The target is an N-acetylmuramoyl-L-alanine amidase from a Bacillota bacterium, a type of enzyme that cleaves cell-wall peptidoglycan. The site is an exposed strand edge with the helices and loops around it, and the binder is a 63-residue minibinder.

Target sequence: MYEGKNGVIGIEPKYIIIHHSLTKHGKVVDWNAIRDYHMKEQGWKDIGYHYGIERIGEKYAILTGRAENETGAHTSQNKMNFQSLGICMVGNFDLTRPPEPAFKLLVDLCIGLCRKYDIPVENIKAHRDYASYKTCPGKMFPMAELGEEVRKRV

Starting binder sequence: MKISYEDFKYSLSIEFIISLLKDSGEIRIKKEKGVLYIYTKDSIIVQYTFTKKFIKELEKNIK

Every structure and outcome here is computed, not measured. Each candidate is made from the working design, the best binder so far, and compared with it.

## L12F, F16Y and I44M

Binder Leu12, in a loop, rests on target Tyr51, and helical Phe16 on target Ile62, Asp108 and Leu109. Binder Ile44, in the third strand, contacts target Ile56, Lys59 and Ala61 and pairs its backbone with Tyr60 and Ile62. Do L12F, F16Y and I44M together make the binder stickier?

No, it is predicted to be far less sticky, with no reliable placement on the target. Larger or more flexible side chains may fit poorly, but no single mutation can be blamed. The starting binder remains the working design.

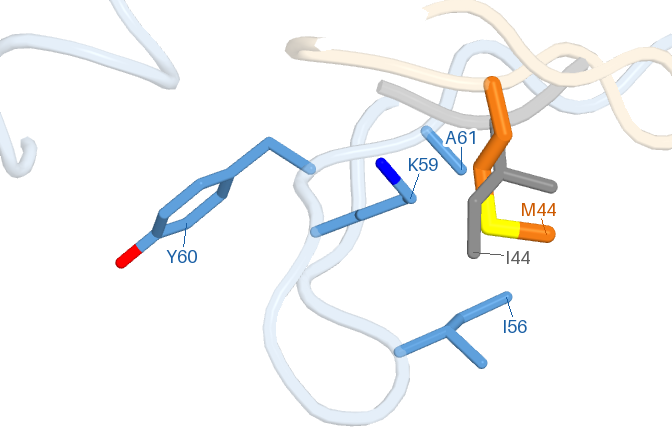
I44M beside target Ile56, Lys59, Tyr60 and Ala61, with the old side chain gray, the new one orange and target residues blue. The close-ups each come from a single predicted structure, whose polar contacts are dashed; the text goes by what most predictions agree on, which may be fewer bonds.

## Y48E

Binder Tyr48, in a loop, lies against target Trp31, Arg35 and Leu63, and hydrogen-bonds to Asn32 and, through backbone, Thr64. Is it true that the Y48E candidate and the working design are expected to bind about equally?

False; the candidate is predicted to bind worse and is dropped. Glu48 forms a salt bridge with target Arg35 but loses the other contacts. One charge pair probably cannot replace a broad ring lying on a partly nonpolar surface.

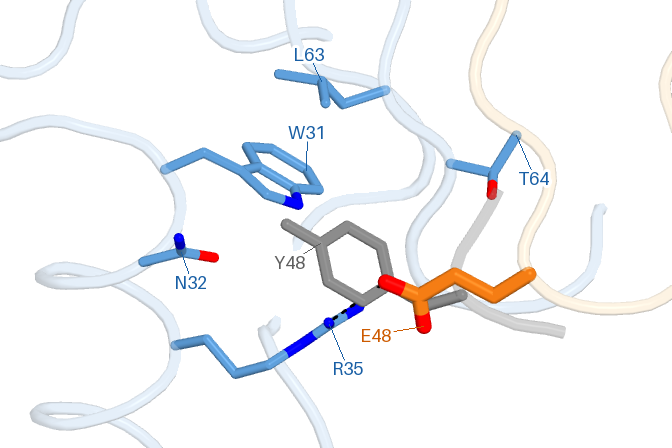
Y48E with target Trp31, Asn32, Arg35, Leu63 and Thr64.

## F50R

Binder Phe50 sits in a loop and has no lasting contact with the target. How would binding shift with F50R?

It is predicted to weaken sharply, so Phe50 stays. No dependable bound arrangement emerges, and the contacts do not explain why. The ring might support the binder's own fold.

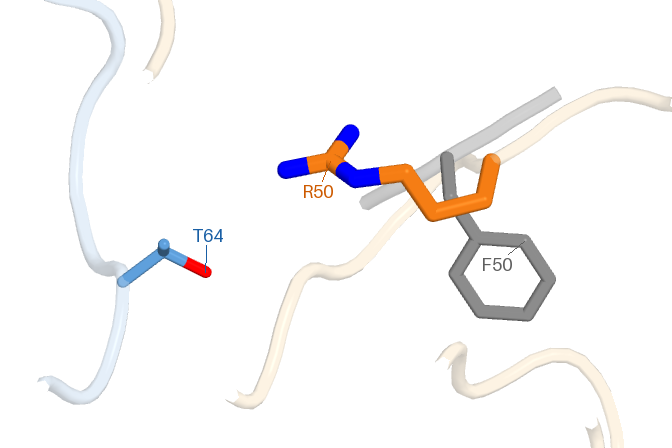
F50R near target Thr64.

## S11P

Binder Ser11, in a loop, makes a backbone hydrogen bond to target Lys116. Does S11P make the binder stickier?

No, it is modelled as much less sticky and is discarded. Pro11 touches target Tyr51 and Thr64 and trades the Lys116 bond for a backbone bond to Tyr51, while binder Phe8 reaches target Asn69. Proline restricts the backbone, so these new contacts may come at the cost of a less favorable loop shape.

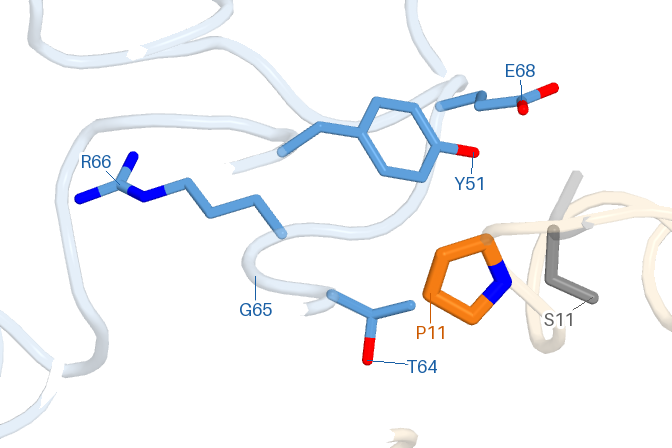
S11P with target Tyr51, Thr64, Gly65, Arg66 and Glu68.

## F8L

Binder Phe8, in the same loop, only grazes target Lys116. True or false: with F8L, predicted binding stays about equal?

True, the two are computed to bind about equally, and the working design is unchanged. Leu8 finds no lasting contact, and binder Tyr48 no longer leans on target Arg35. The ring at position 8 appears to add little.

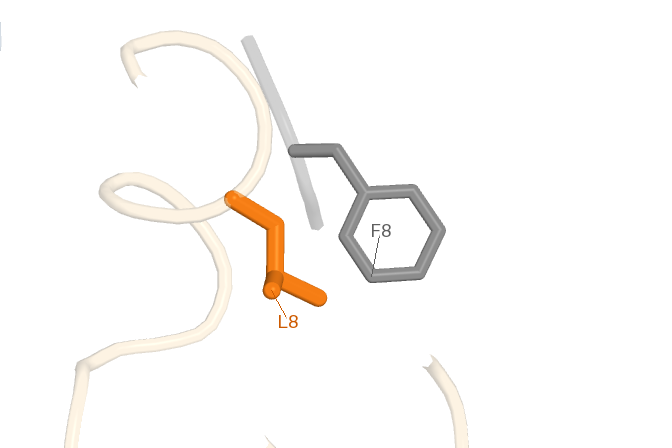
F8L, with no target residue near enough to draw.

## I44A

Binder Ile44 pairs its backbone with target Tyr60 and Ile62 while touching Ile56, Lys59 and Ala61. What would happen to binding if the binder took on I44A?

It is expected to weaken, so Ile44 is retained. Ala44 keeps the pairing and the contact with target Ala61, but cannot reach Ile56 or Lys59. Although binder Tyr39 now meets target Lys59, that apparently does not replace the surface isoleucine buried.

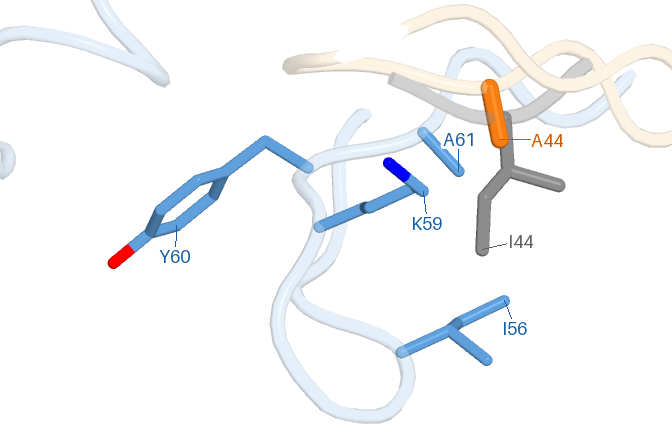
I44A beside target Ile56, Lys59, Tyr60 and Ala61.

## T40Q

Binder Thr40, in the loop before the third strand, has a backbone hydrogen bond to target Lys59. Is the binder stickier with T40Q?

No, its predicted hold is far weaker, with no convincing position on the target, and the mutation is rejected. Glutamine has the same backbone atoms, so the short, branched threonine may matter by shaping the turn.

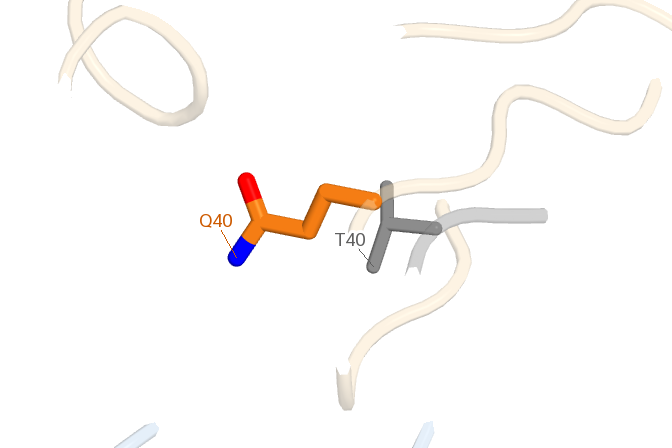
T40Q, with no target residue within drawing range.

## K41W

Next in that loop, binder Lys41 also makes a backbone hydrogen bond to target Lys59. Suppose K41W is claimed to leave modelled binding about equal. Is that true?

It is false; predicted binding is far worse, and Lys41 stays. The candidate cannot be placed with any certainty. A bulky aromatic group may disturb a turn better suited to a flexible, water-loving residue.

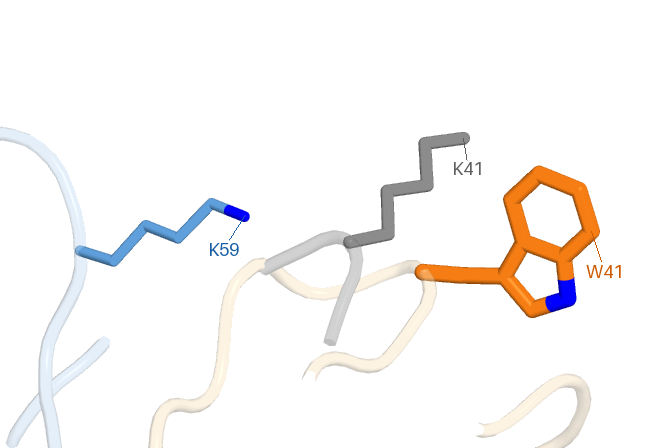
K41W next to target Lys59.

## S11A, I45L and V46W

Binder Ser11 has its backbone bond to target Lys116. In the binder's third strand, Ile45 brushes target Ile62, while Val46 pairs with target Ile62 and Thr64 and touches Leu63. How would S11A, I45L and V46W shift binding?

It is computed to weaken greatly, leaving no trustworthy complex, and none of the three is kept. Tryptophan could crowd the paired strands, though its effect cannot be separated from the others.

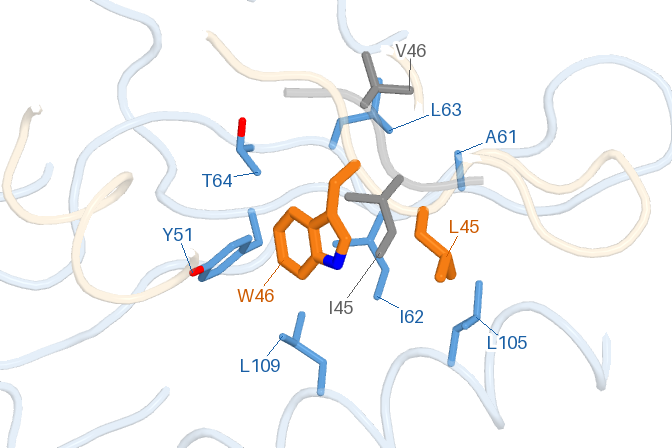
V46W and I45L laid onto the working design's pose, with target residues including Tyr51, Ile62, Leu63 and Thr64.

## L20Y, S43A and I44P

The binder's helical Leu20 lightly touches target Ile62, Leu105 and Asp108. In its third strand, Ser43 meets target Leu105, and Ile44 pairs with target Tyr60 and Ile62. Do L20Y, S43A and I44P make it stickier?

No, it is predicted to be far less sticky, and the candidate is set aside without a clear binding mode. Proline lacks the amide hydrogen needed for strand pairing, which makes I44P a plausible but unproven cause.

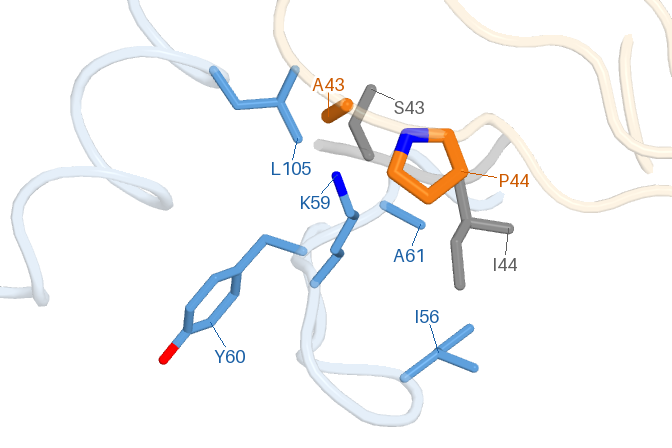
I44P and S43A with target Ile56, Lys59, Tyr60, Ala61 and Leu105.

## Y10F, F16Q and V46I

Binder Tyr10, in a loop, bonds backbone to backbone with target Glu68 and touches Asn69. Binder Phe16 covers target Ile62, Asp108 and Leu109, and binder Val46 runs along target Ile62 to Thr64. True or false: Y10F, F16Q and V46I leave expected binding about equal?

False; modelled binding is far worse, with no reliable fit, and the set is dropped. Polar glutamine may be a poor substitute for a ring on a largely nonpolar patch, but it is not tested alone.

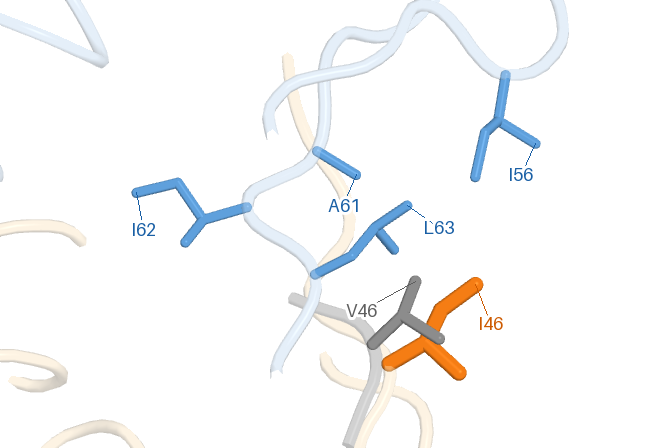
V46I near target Ile56, Ala61, Ile62 and Leu63.

## Q47I

Binder Gln47, at the end of the third strand, sits against target Thr64. How would binding respond to Q47I?

It is predicted to strengthen, and this candidate becomes the working design. Ile47 still touches target Thr64, although binder Val46 loses a hydrogen bond to that residue while staying paired with it. Isoleucine branches close to the backbone and favors strands, so it may steady this segment as well as suit threonine's methyl group.

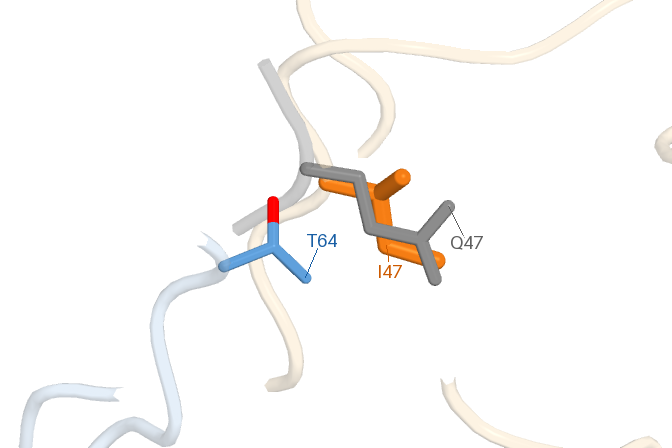
Q47I against target Thr64.

## E15F, S43R and V46I

The binder's helical Glu15 has no persistent target contact. Its Ser43 touches target Leu105, and its Val46 contacts target Leu63 while pairing with Ile62 and Thr64. Do E15F, S43R and V46I make the binder stickier?

Yes, it is computed to be stickier, and all three join the working design. Arg43 keeps the Leu105 contact and adds a salt bridge to target Asp108, Ile46 recovers the lost bond to target Thr64, and Phe15 still lacks a steady partner. Binder Asp42 gains backbone pairing with target Tyr60, while binder Phe16 and Ile44 lose touch with target Ile62 and Ile56, respectively. The salt bridge and longer pairing could explain the gain, but the credit belongs to the set.

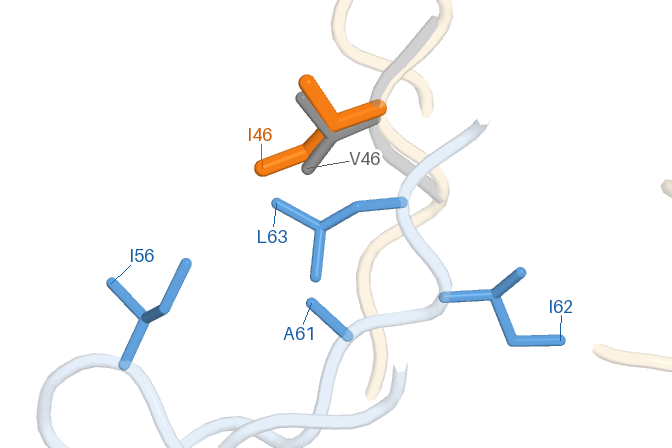
V46I alongside target Ile56, Ala61, Ile62 and Leu63.

## I45V

Binder Ile45, midway along the third strand, makes only glancing contact with target Ile62. Is it true that the I45V candidate and the working design are modelled to bind about equally?

False; the candidate is predicted to bind better and becomes the working design. Val45 only skims target Ile62 too, so the contacts offer no explanation. The smaller side chain might fit more easily while preserving the preference for a strand.

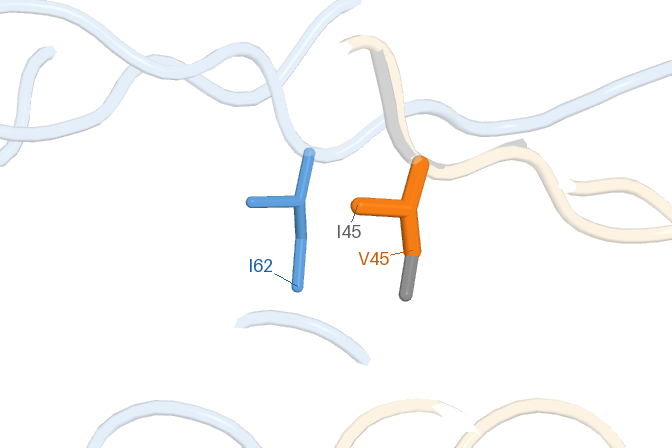
I45V beside target Ile62.

## K9E

Binder Lys9, in a loop, makes a backbone hydrogen bond to target Lys116. Which way would binding move with K9E?

It is expected to weaken severely, so Lys9 stays. The binder shifts, and Glu9 holds no steady contact. Binder Tyr10 and Ser11 lose their bonds to target Glu68 and Lys116, and binder Leu12 slides from target Tyr51 to Lys116. An acid near a lysine looks attractive, yet the charge reversal seems to dislodge the whole loop.

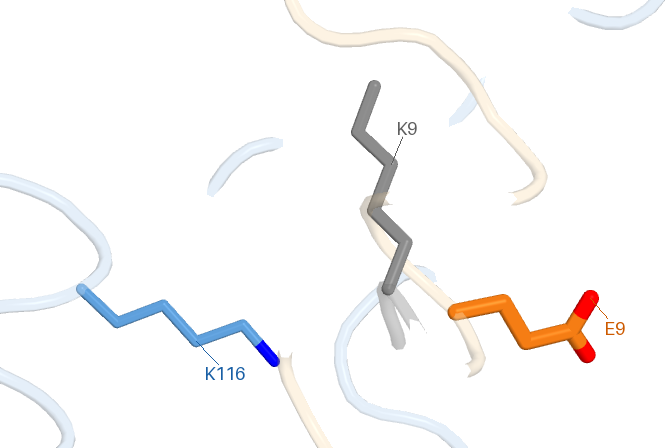
K9E near target Lys116.

## F50R in the updated binder

Binder Phe50 still has no lasting target contact from its loop. Does F50R make the current working design stickier?

No, it is again predicted to be far less sticky, has no credible placement and is rejected. The same result in both backgrounds suggests a structural role that target contacts do not reveal.

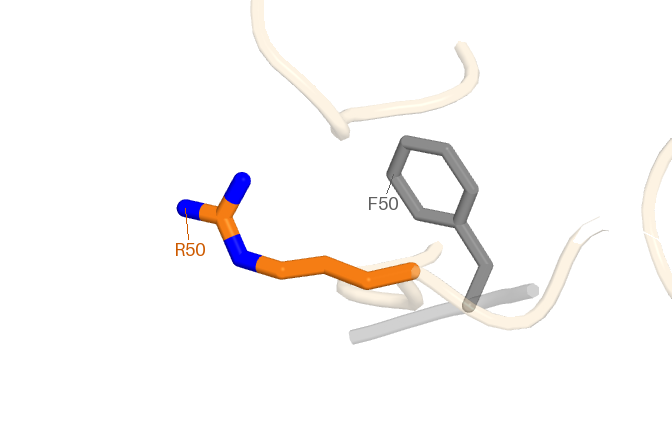
F50R laid onto the working design's pose, with no target residue close enough to show.

## What does this target want?

The best design carries E15F, S43R, I45V, V46I and Q47I. It is predicted to bind far better than the starting binder, through a confidently modelled interface.

Final binder sequence: MKISYEDFKYSLSIFFIISLLKDSGEIRIKKEKGVLYIYTKDRIVIIYTFTKKFIKELEKNIK

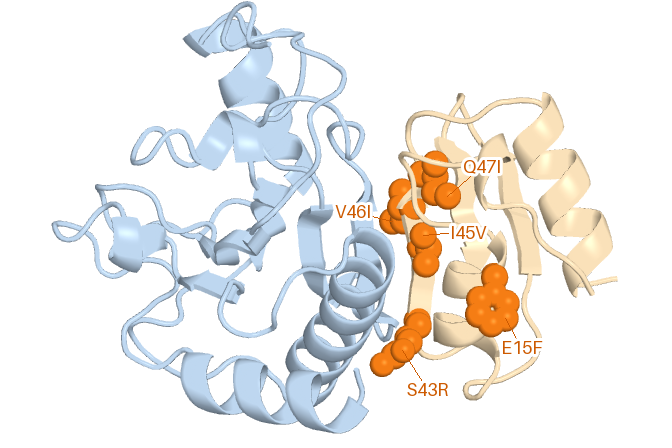
The whole final complex, with the target pale blue, the binder pale orange and the side chains changed from the start as orange spheres.

The predictions favor a binder strand paired with target Tyr60, Ile62 and Thr64 through binder positions 42, 44 and 46. Branched nonpolar side chains suit it: Ile44 against target Lys59 and Ala61, a compact Val45, Ile46 on target Leu63 and Ile47 on target Thr64. Binder Arg43 complements target Asp108, though, like Ile46, it is favored only as part of a group.

Around the strand, the favored design sets aromatic Tyr48 on target Trp31, Arg35 and Leu63. Its nonpolar Phe16 covers target Asp108, Leu109 and Gly112, and its Leu20 meets target Ile62 and Asp108. Binder loop residues 9 to 11 make backbone bonds to target Lys116 and Glu68, binder Leu12 rests on target Tyr51, and binder Thr40 and Lys41 bond to target Lys59.

The predictions argue against alanine at binder position 44, glutamate at 9 or 48, proline at 11, glutamine at 40, tryptophan at 41 and arginine at 50. They favor caution in the loops, where a side chain can matter even when its residue meets the target only through backbone, or not at all.